Designing a nanobody against an immunity protein 63 domain

The site on this Immunity protein 63 domain-containing protein from Pseudomonadota mixes aromatic and aliphatic side chains with charges of both signs. A binder must cover the nonpolar surface while finding partners for any polar groups that it takes out of water. All structures and binding effects here were predicted from computer models of the interface, and none was measured.

Target sequence: MTKIVQAVNAMISNPDKIKSVVPNGQEFFFIYKDKYKWSILKNEQEDYLLFYYAESMDLDEIINLSNSNWQHLNFIKYAVSEIRTREAAESFSELYTVVSEKAYGIDEMFKDIIADMDEDLPF

Starting nanobody: QVQLVESGGGLVQAGGSLRLSCAASGINFGKSIFAWYRQDPGKQRALVARISHNGSIDYDDSVKGRFTISRDNAKNTVHLQMNSLKPEDTAVYYCNAYDLVNDKDYWGQGTQVTVSS

Predicted starting complex, target first:
Amino acid sequence: MTKIVQAVNAMISNPDKIKSVVPNGQEFFFIYKDKYKWSILKNEQEDYLLFYYAESMDLDEIINLSNSNWQHLNFIKYAVSEIRTREAAESFSELYTVVSEKAYGIDEMFKDIIADMDEDLPF
Amino acid sequence: QVQLVESGGGLVQAGGSLRLSCAASGINFGKSIFAWYRQDPGKQRALVARISHNGSIDYDDSVKGRFTISRDNAKNTVHLQMNSLKPEDTAVYYCNAYDLVNDKDYWGQGTQVTVSS
């Protein structure tokens, strides 16, 4: 199992450490352990890609790459199609799901709806 | 759909300047490598200048010190500033983008640059 697959599995197992999730098109940006800046997406070939940003700038700056003359974005790209293992495909797909559901507030939505089972209102 | 649209070409006297522009849409601009290529009749396209996602720039030796590639983040546009133009710079110039997300090349329609002596 490669180091990146081990890291992805650790992030999946610690979803409360995945924070500041921001959608940007088909891409989801997030921070792990308040330090490590990432993004994940599924491209047009259905390949899962994970980008790590070794940048000191904030996630907002990475997303909006605005500067006076030059736009520079330093990242390391990890792709399931390059790793070519079933473990990578499963792990990256699961991380994508976890991150995307956080971006859209799916857990909060379910909590809110399910709480209606405790409501005793006369409608 | 990805589109690359070049502009800024034309006729100019030797020693003059032109600024080529390439407006990109439908592509992840921050995760793309942009380049300008030239094509002479009957020849393969040749690299003129490249700007990578991390800001690394490469120039063909024949244009170093005369041409400058740059990008405008606010407009999703790549530019080629062409100074001290020579008749041998006459060619069709193409904008190229390599999409690092989808590992695909895209090309513009080309713009003619003609440098008269």

Residues are numbered sequentially along each chain. Every edit was to the nanobody, and each candidate was built from and compared with the working design, the best up to that point.

1. Lys31Tyr/Asn102Thr changed two loops. In CDR1, Lys31 formed a salt bridge with target Glu27, hydrogen-bonded to Tyr53 and lay against Phe51, Tyr53 and Phe75. In CDR3, Asn102 packed against and hydrogen-bonded to target Glu44. The candidate scored far below the working design. It could not be placed reliably on the target, and neither edit could be blamed alone.

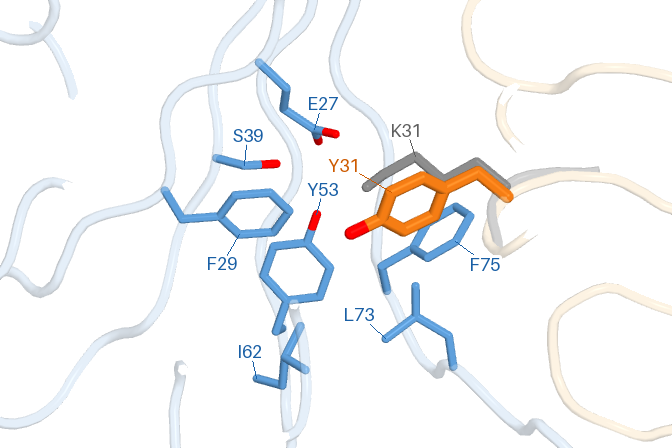
Lys31Tyr overlaid on the earlier pose near target Glu27, Tyr53 and Phe75, with the old side chain gray, the new one orange and target residues blue. In every panel, a dashed line is a polar contact in that particular model; the discussion ignores those that don't recur across predictions.

2. Lys31Glu reversed the charge paired with target Glu27. This candidate fell far below the working design, and its binding position was uncertain. A carboxylate would probably be repelled by Glu27 and poorly accommodated among the aromatic rings.

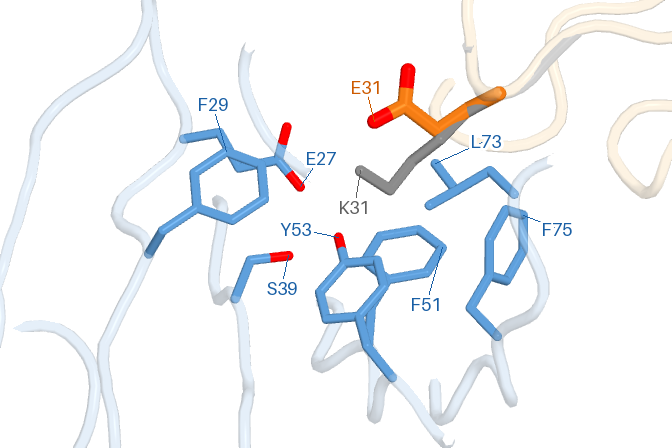
Lys31Glu overlaid on the earlier pose near target Glu27, Phe51, Tyr53 and Phe75.

3. Asn102Asp turned the amide that bonded to target Glu44 into an acid. It scored below the working design and gave no dependable model of the complex. The edit plausibly replaced a hydrogen-bond donor with a charge that Glu44 repelled.

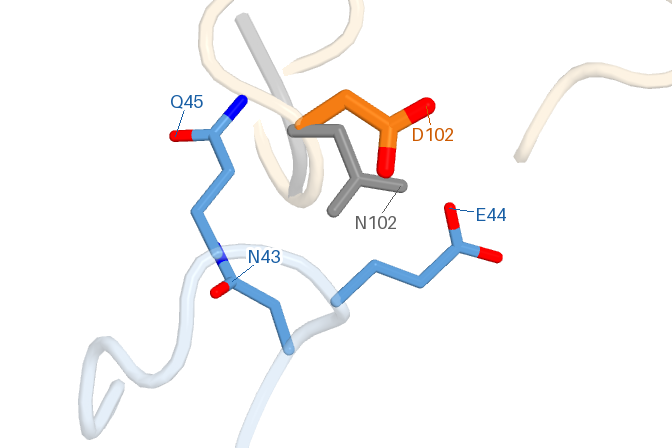
Asn102Asp beside target Asn43, Glu44 and Gln45.

4. Asn54Asp/Asp103Glu altered CDR2 and CDR3. Asn54 only grazed target His72, Leu73 and Asn74, while Asp103 formed a salt bridge with Lys77 near the like charge of Glu82. The pair scored above the working design and replaced it. Asp54 remained peripheral. Glu103 kept the salt bridge, hydrogen-bonded to target Asn43 and Ser81, and packed against Asp47, Leu49 and Lys77, despite the acids Asp47 and Glu82 nearby. Binder Asn73 and Leu100 gained packing, while Val101 and Asn102 lost some. Glutamate's longer reach was the likelier benefit, although neither edit was tested alone.

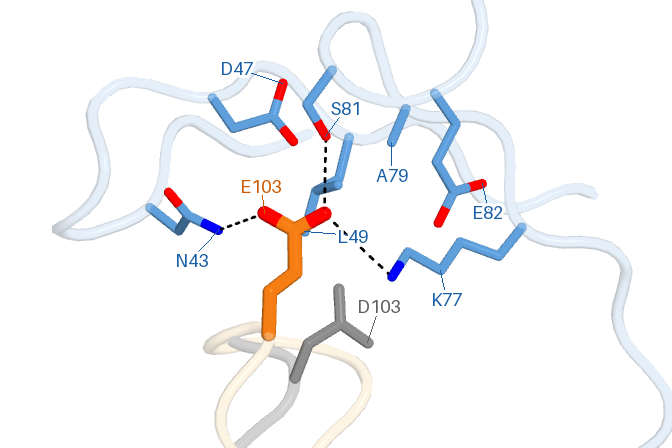
Asp103Glu among target Asn43, Asp47, Leu49, Lys77, Ser81 and Glu82.

5. Asn28Leu/Lys31Asn changed two CDR1 residues. Asn28 brushed target Ser66, to which Lys31 now also hydrogen-bonded. The result lay far below the working design, with no trustworthy pose. A short, neutral asparagine could not reproduce the salt bridge to Glu27, though the leucine may have contributed too.

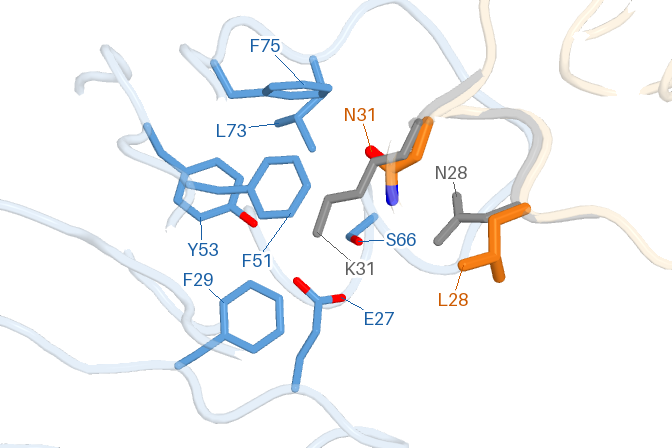
Asn28Leu/Lys31Asn overlaid on the earlier pose near target Glu27, Tyr53, Ser66 and Phe75.

6. Lys31Ile put a branched hydrocarbon where lysine had met target Glu27 and the aromatic cluster. The candidate scored far below the working design, and its placement was unresolved. Nonpolar bulk apparently could not substitute for lysine's reach and charge.

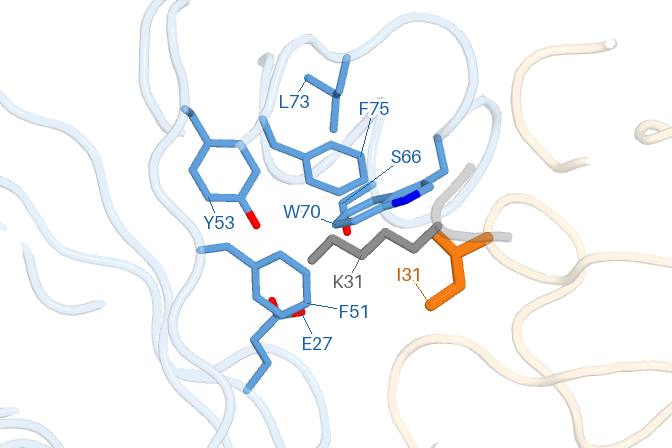
Lys31Ile near target Glu27, Phe51, Tyr53 and Phe75.

7. Lys104Asn replaced a CDR3 residue that by now had only slight contact with target Gln45. It scored level with the working design and was not kept. Asn104 hydrogen-bonded to Gln45, as did the backbone of binder Glu103. At the edge of the site, such bonds may merely have replaced bonds to water.

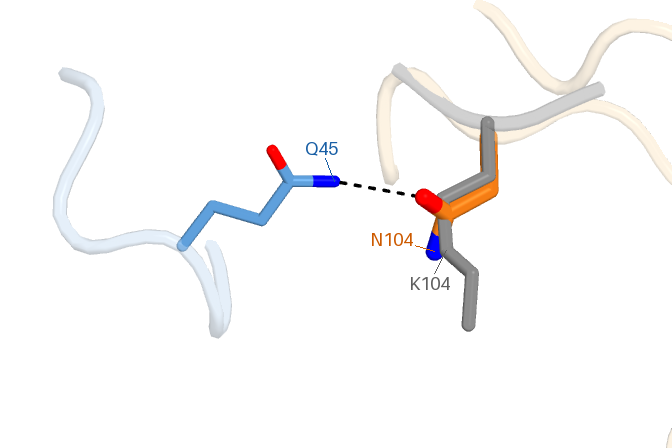
Lys104Asn beside target Gln45.

8. Tyr98Arg introduced a positive charge at a CDR3 position that skirted target Lys77. The score was about the same, and the working design stood. Arg98 lay near the like charge of Lys77, but the flexible side chains perhaps had room to avoid each other.

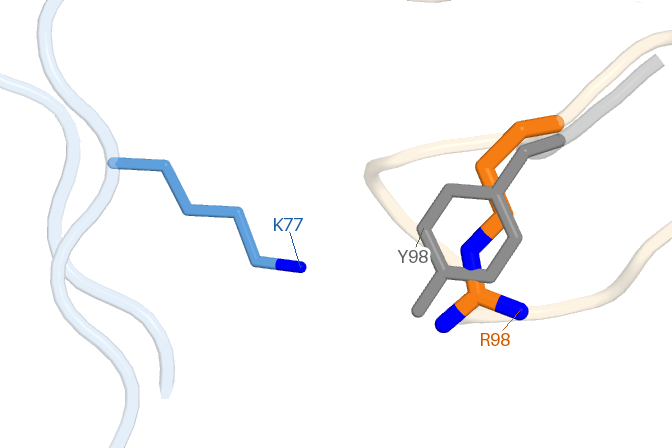
Tyr98Arg beside target Lys77.

9. His53Phe/Leu100Asp changed two residues resting on target Phe75. In CDR2, His53 also made hydrogen bonds with target His72 and the Phe75 backbone. In CDR3, Leu100 also packed against Lys77 and bonded to it through its own backbone. The candidate scored far below the working design and lacked a credible pose. Either the loss of histidine's polar ring or a charge against Phe75 could have been responsible.

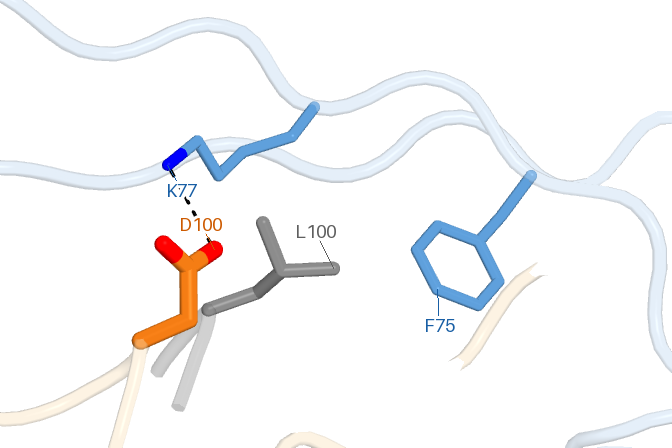
Leu100Asp beside target Phe75 and Lys77.

10. His53Leu/Asp54Arg replaced the same histidine on target Phe75 and its neighbor, which had little contact with His72, Leu73 and Asn74. This pair came in below the working design. Leu53 retained the packing but lost the hydrogen bonds, Arg54 bonded to target Asn74, and binder Glu103 lost its bond to Ser81. Position 53 may have needed polarity, but the charge reversal at 54 confounded that reading.

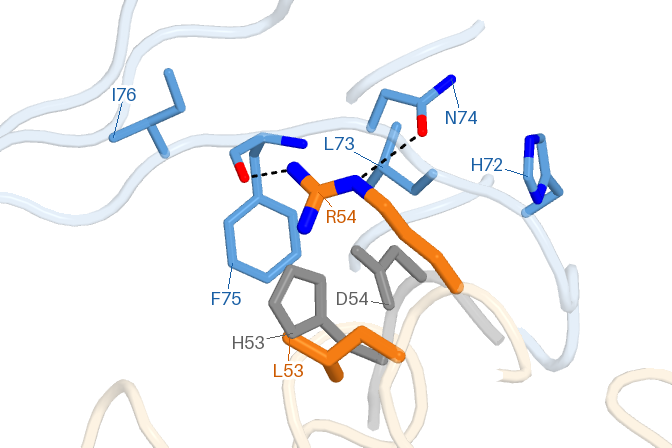
His53Leu/Asp54Arg near target His72, Leu73, Asn74 and Phe75.

11. Gly30Ala/Glu103Gln added a methyl group in CDR1, where glycine scarcely reached target Phe75, and neutralized the partner of Lys77. It scored below the working design. Ala30 packed against target Ser66, Gln103 hydrogen-bonded to Asp47, Lys77 and Ser81, and binder Asn73 and Asn76 bonded to target Asn69. The lost salt bridge and packing at 103 may have outweighed these gains, though that edit was not isolated.

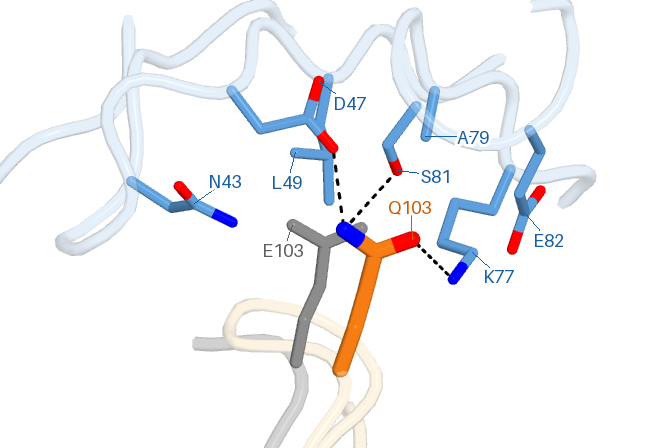
Glu103Gln among target Asp47, Leu49, Lys77, Ser81 and Glu82.

12. His53Asn put a smaller polar residue in place of the ring that packed and hydrogen-bonded at target Phe75. The candidate roughly matched the working design and was not adopted. Asn53 still lay against Phe75 and bonded to the backbone of target Leu73, suggesting that an amide could do histidine's job.

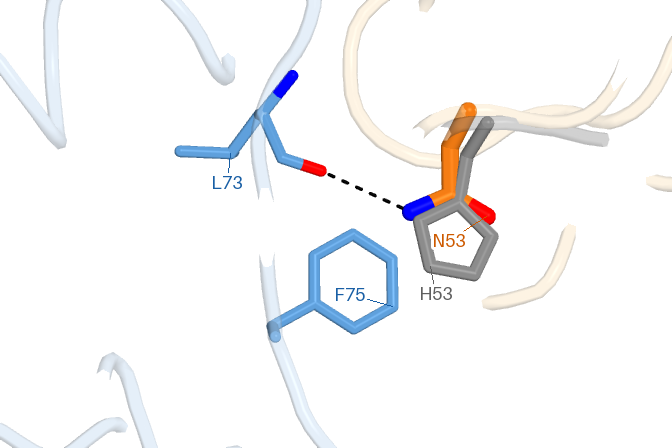
His53Asn beside target Leu73 and Phe75.

13. Lys31Met kept a long, unbranched side chain but removed the amine that engaged target Glu27, Tyr53 and Ser66. The score dropped far below that of the working design, and no convincing pose emerged. Since methionine approximates lysine's shape, the positive charge and its hydrogen bonds appeared to be what every replacement had lacked.

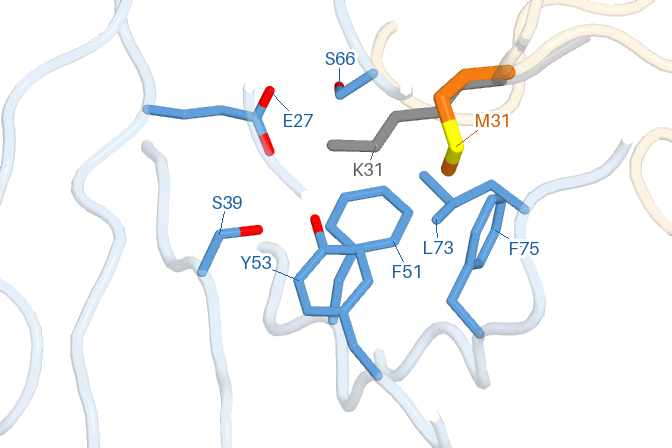
Lys31Met overlaid on the earlier pose near target Glu27, Tyr53, Ser66 and Phe75.

14. Gly30Val placed a branched side chain at the glycine on the fringe of target Phe75. It scored far above the working design and took its place. Val30 packed against target Leu65 and Leu73. Binder Asn73, in the framework, traded packing on Trp70 for hydrogen bonds with Trp70 and Gln71, while Glu103 lost its bond to Ser81. Valine probably covered a nonpolar patch that glycine had left empty, and may also have stiffened CDR1.

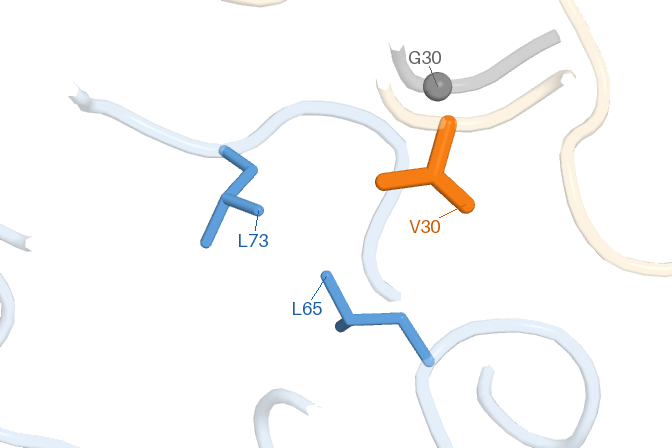
Gly30Val beside target Leu65 and Leu73.

15. Asp54Val/Gly55Phe made CDR2 more hydrophobic where Asp54 grazed target His72, Leu73 and Asn74, and Gly55 grazed His72. The candidate scored far below the working design. Val54 stayed peripheral and Phe55 packed against target Gln71 and His72, but binder His53 lost its backbone bond to Leu73, and binder Asn73 its bonds to Trp70 and Gln71. The added bulk may have disturbed the fit against this target loop.

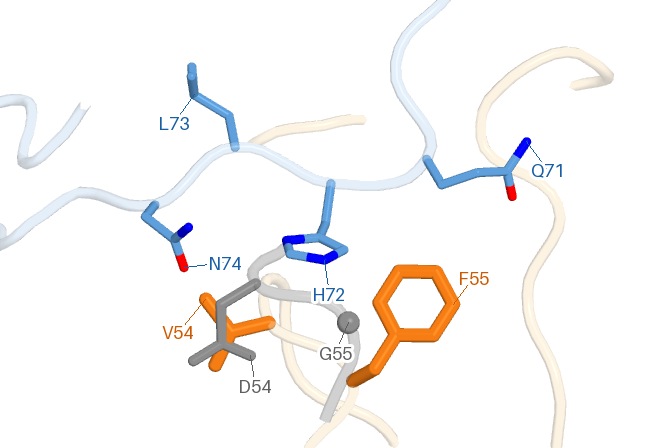
Asp54Val/Gly55Phe near target Gln71, His72, Leu73 and Asn74.

16. Asp54Asn/Gly55Asp moved the negative charge one position along the same stretch, which lightly touched target His72. It ended below the working design. Asp55 hydrogen-bonded to His72 and Asn54 only brushed Asn74, while binder His53 and Asn73 again lost backbone bonds, to Leu73 and Gln71 respectively. Both candidates lacking Gly55 shared these losses, hinting that glycine suited the loop, but both also removed Asp54.

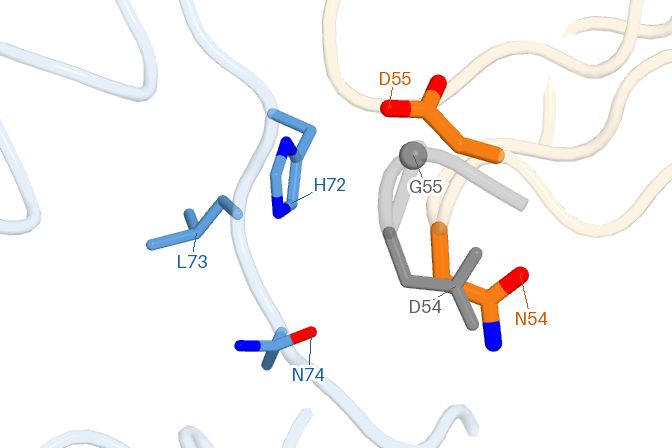
Asp54Asn/Gly55Asp near target His72, Leu73 and Asn74.

The best design was candidate 14, carrying Gly30Val/Asn54Asp/Asp103Glu. It scored far above the starting nanobody, and its interface was predicted with moderate confidence.

Final nanobody: QVQLVESGGGLVQAGGSLRLSCAASGINFVKSIFAWYRQDPGKQRALVARISHDGSIDYDDSVKGRFTISRDNAKNTVHLQMNSLKPEDTAVYYCNAYDLVNEKDYWGQGTQVTVSS

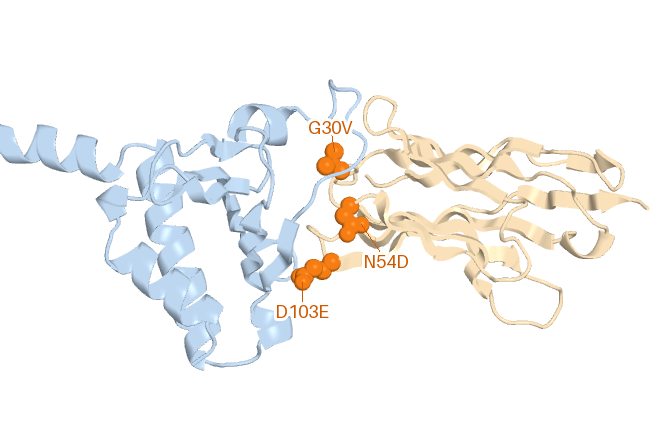
The final complex, with the target pale blue, the binder pale orange and side chains that differ from the start as orange spheres.

For this target, the predictions favored lysine at binder position 31, pairing with target Glu27 while lying against Phe51, Tyr53 and Phe75, and a compact hydrophobe such as valine at 30, covering Leu65 and Leu73. With less certainty, they favored glutamate at 103 opposite Lys77, leucine at 100 against Phe75, and histidine or asparagine at 53. Binder positions 98 and 104 tolerated the edits tried. The predictions argued against replacing Lys31, placing an acid at 102, or enlarging 55 while altering 54 at the cost of backbone hydrogen bonds to the target loop around Leu73.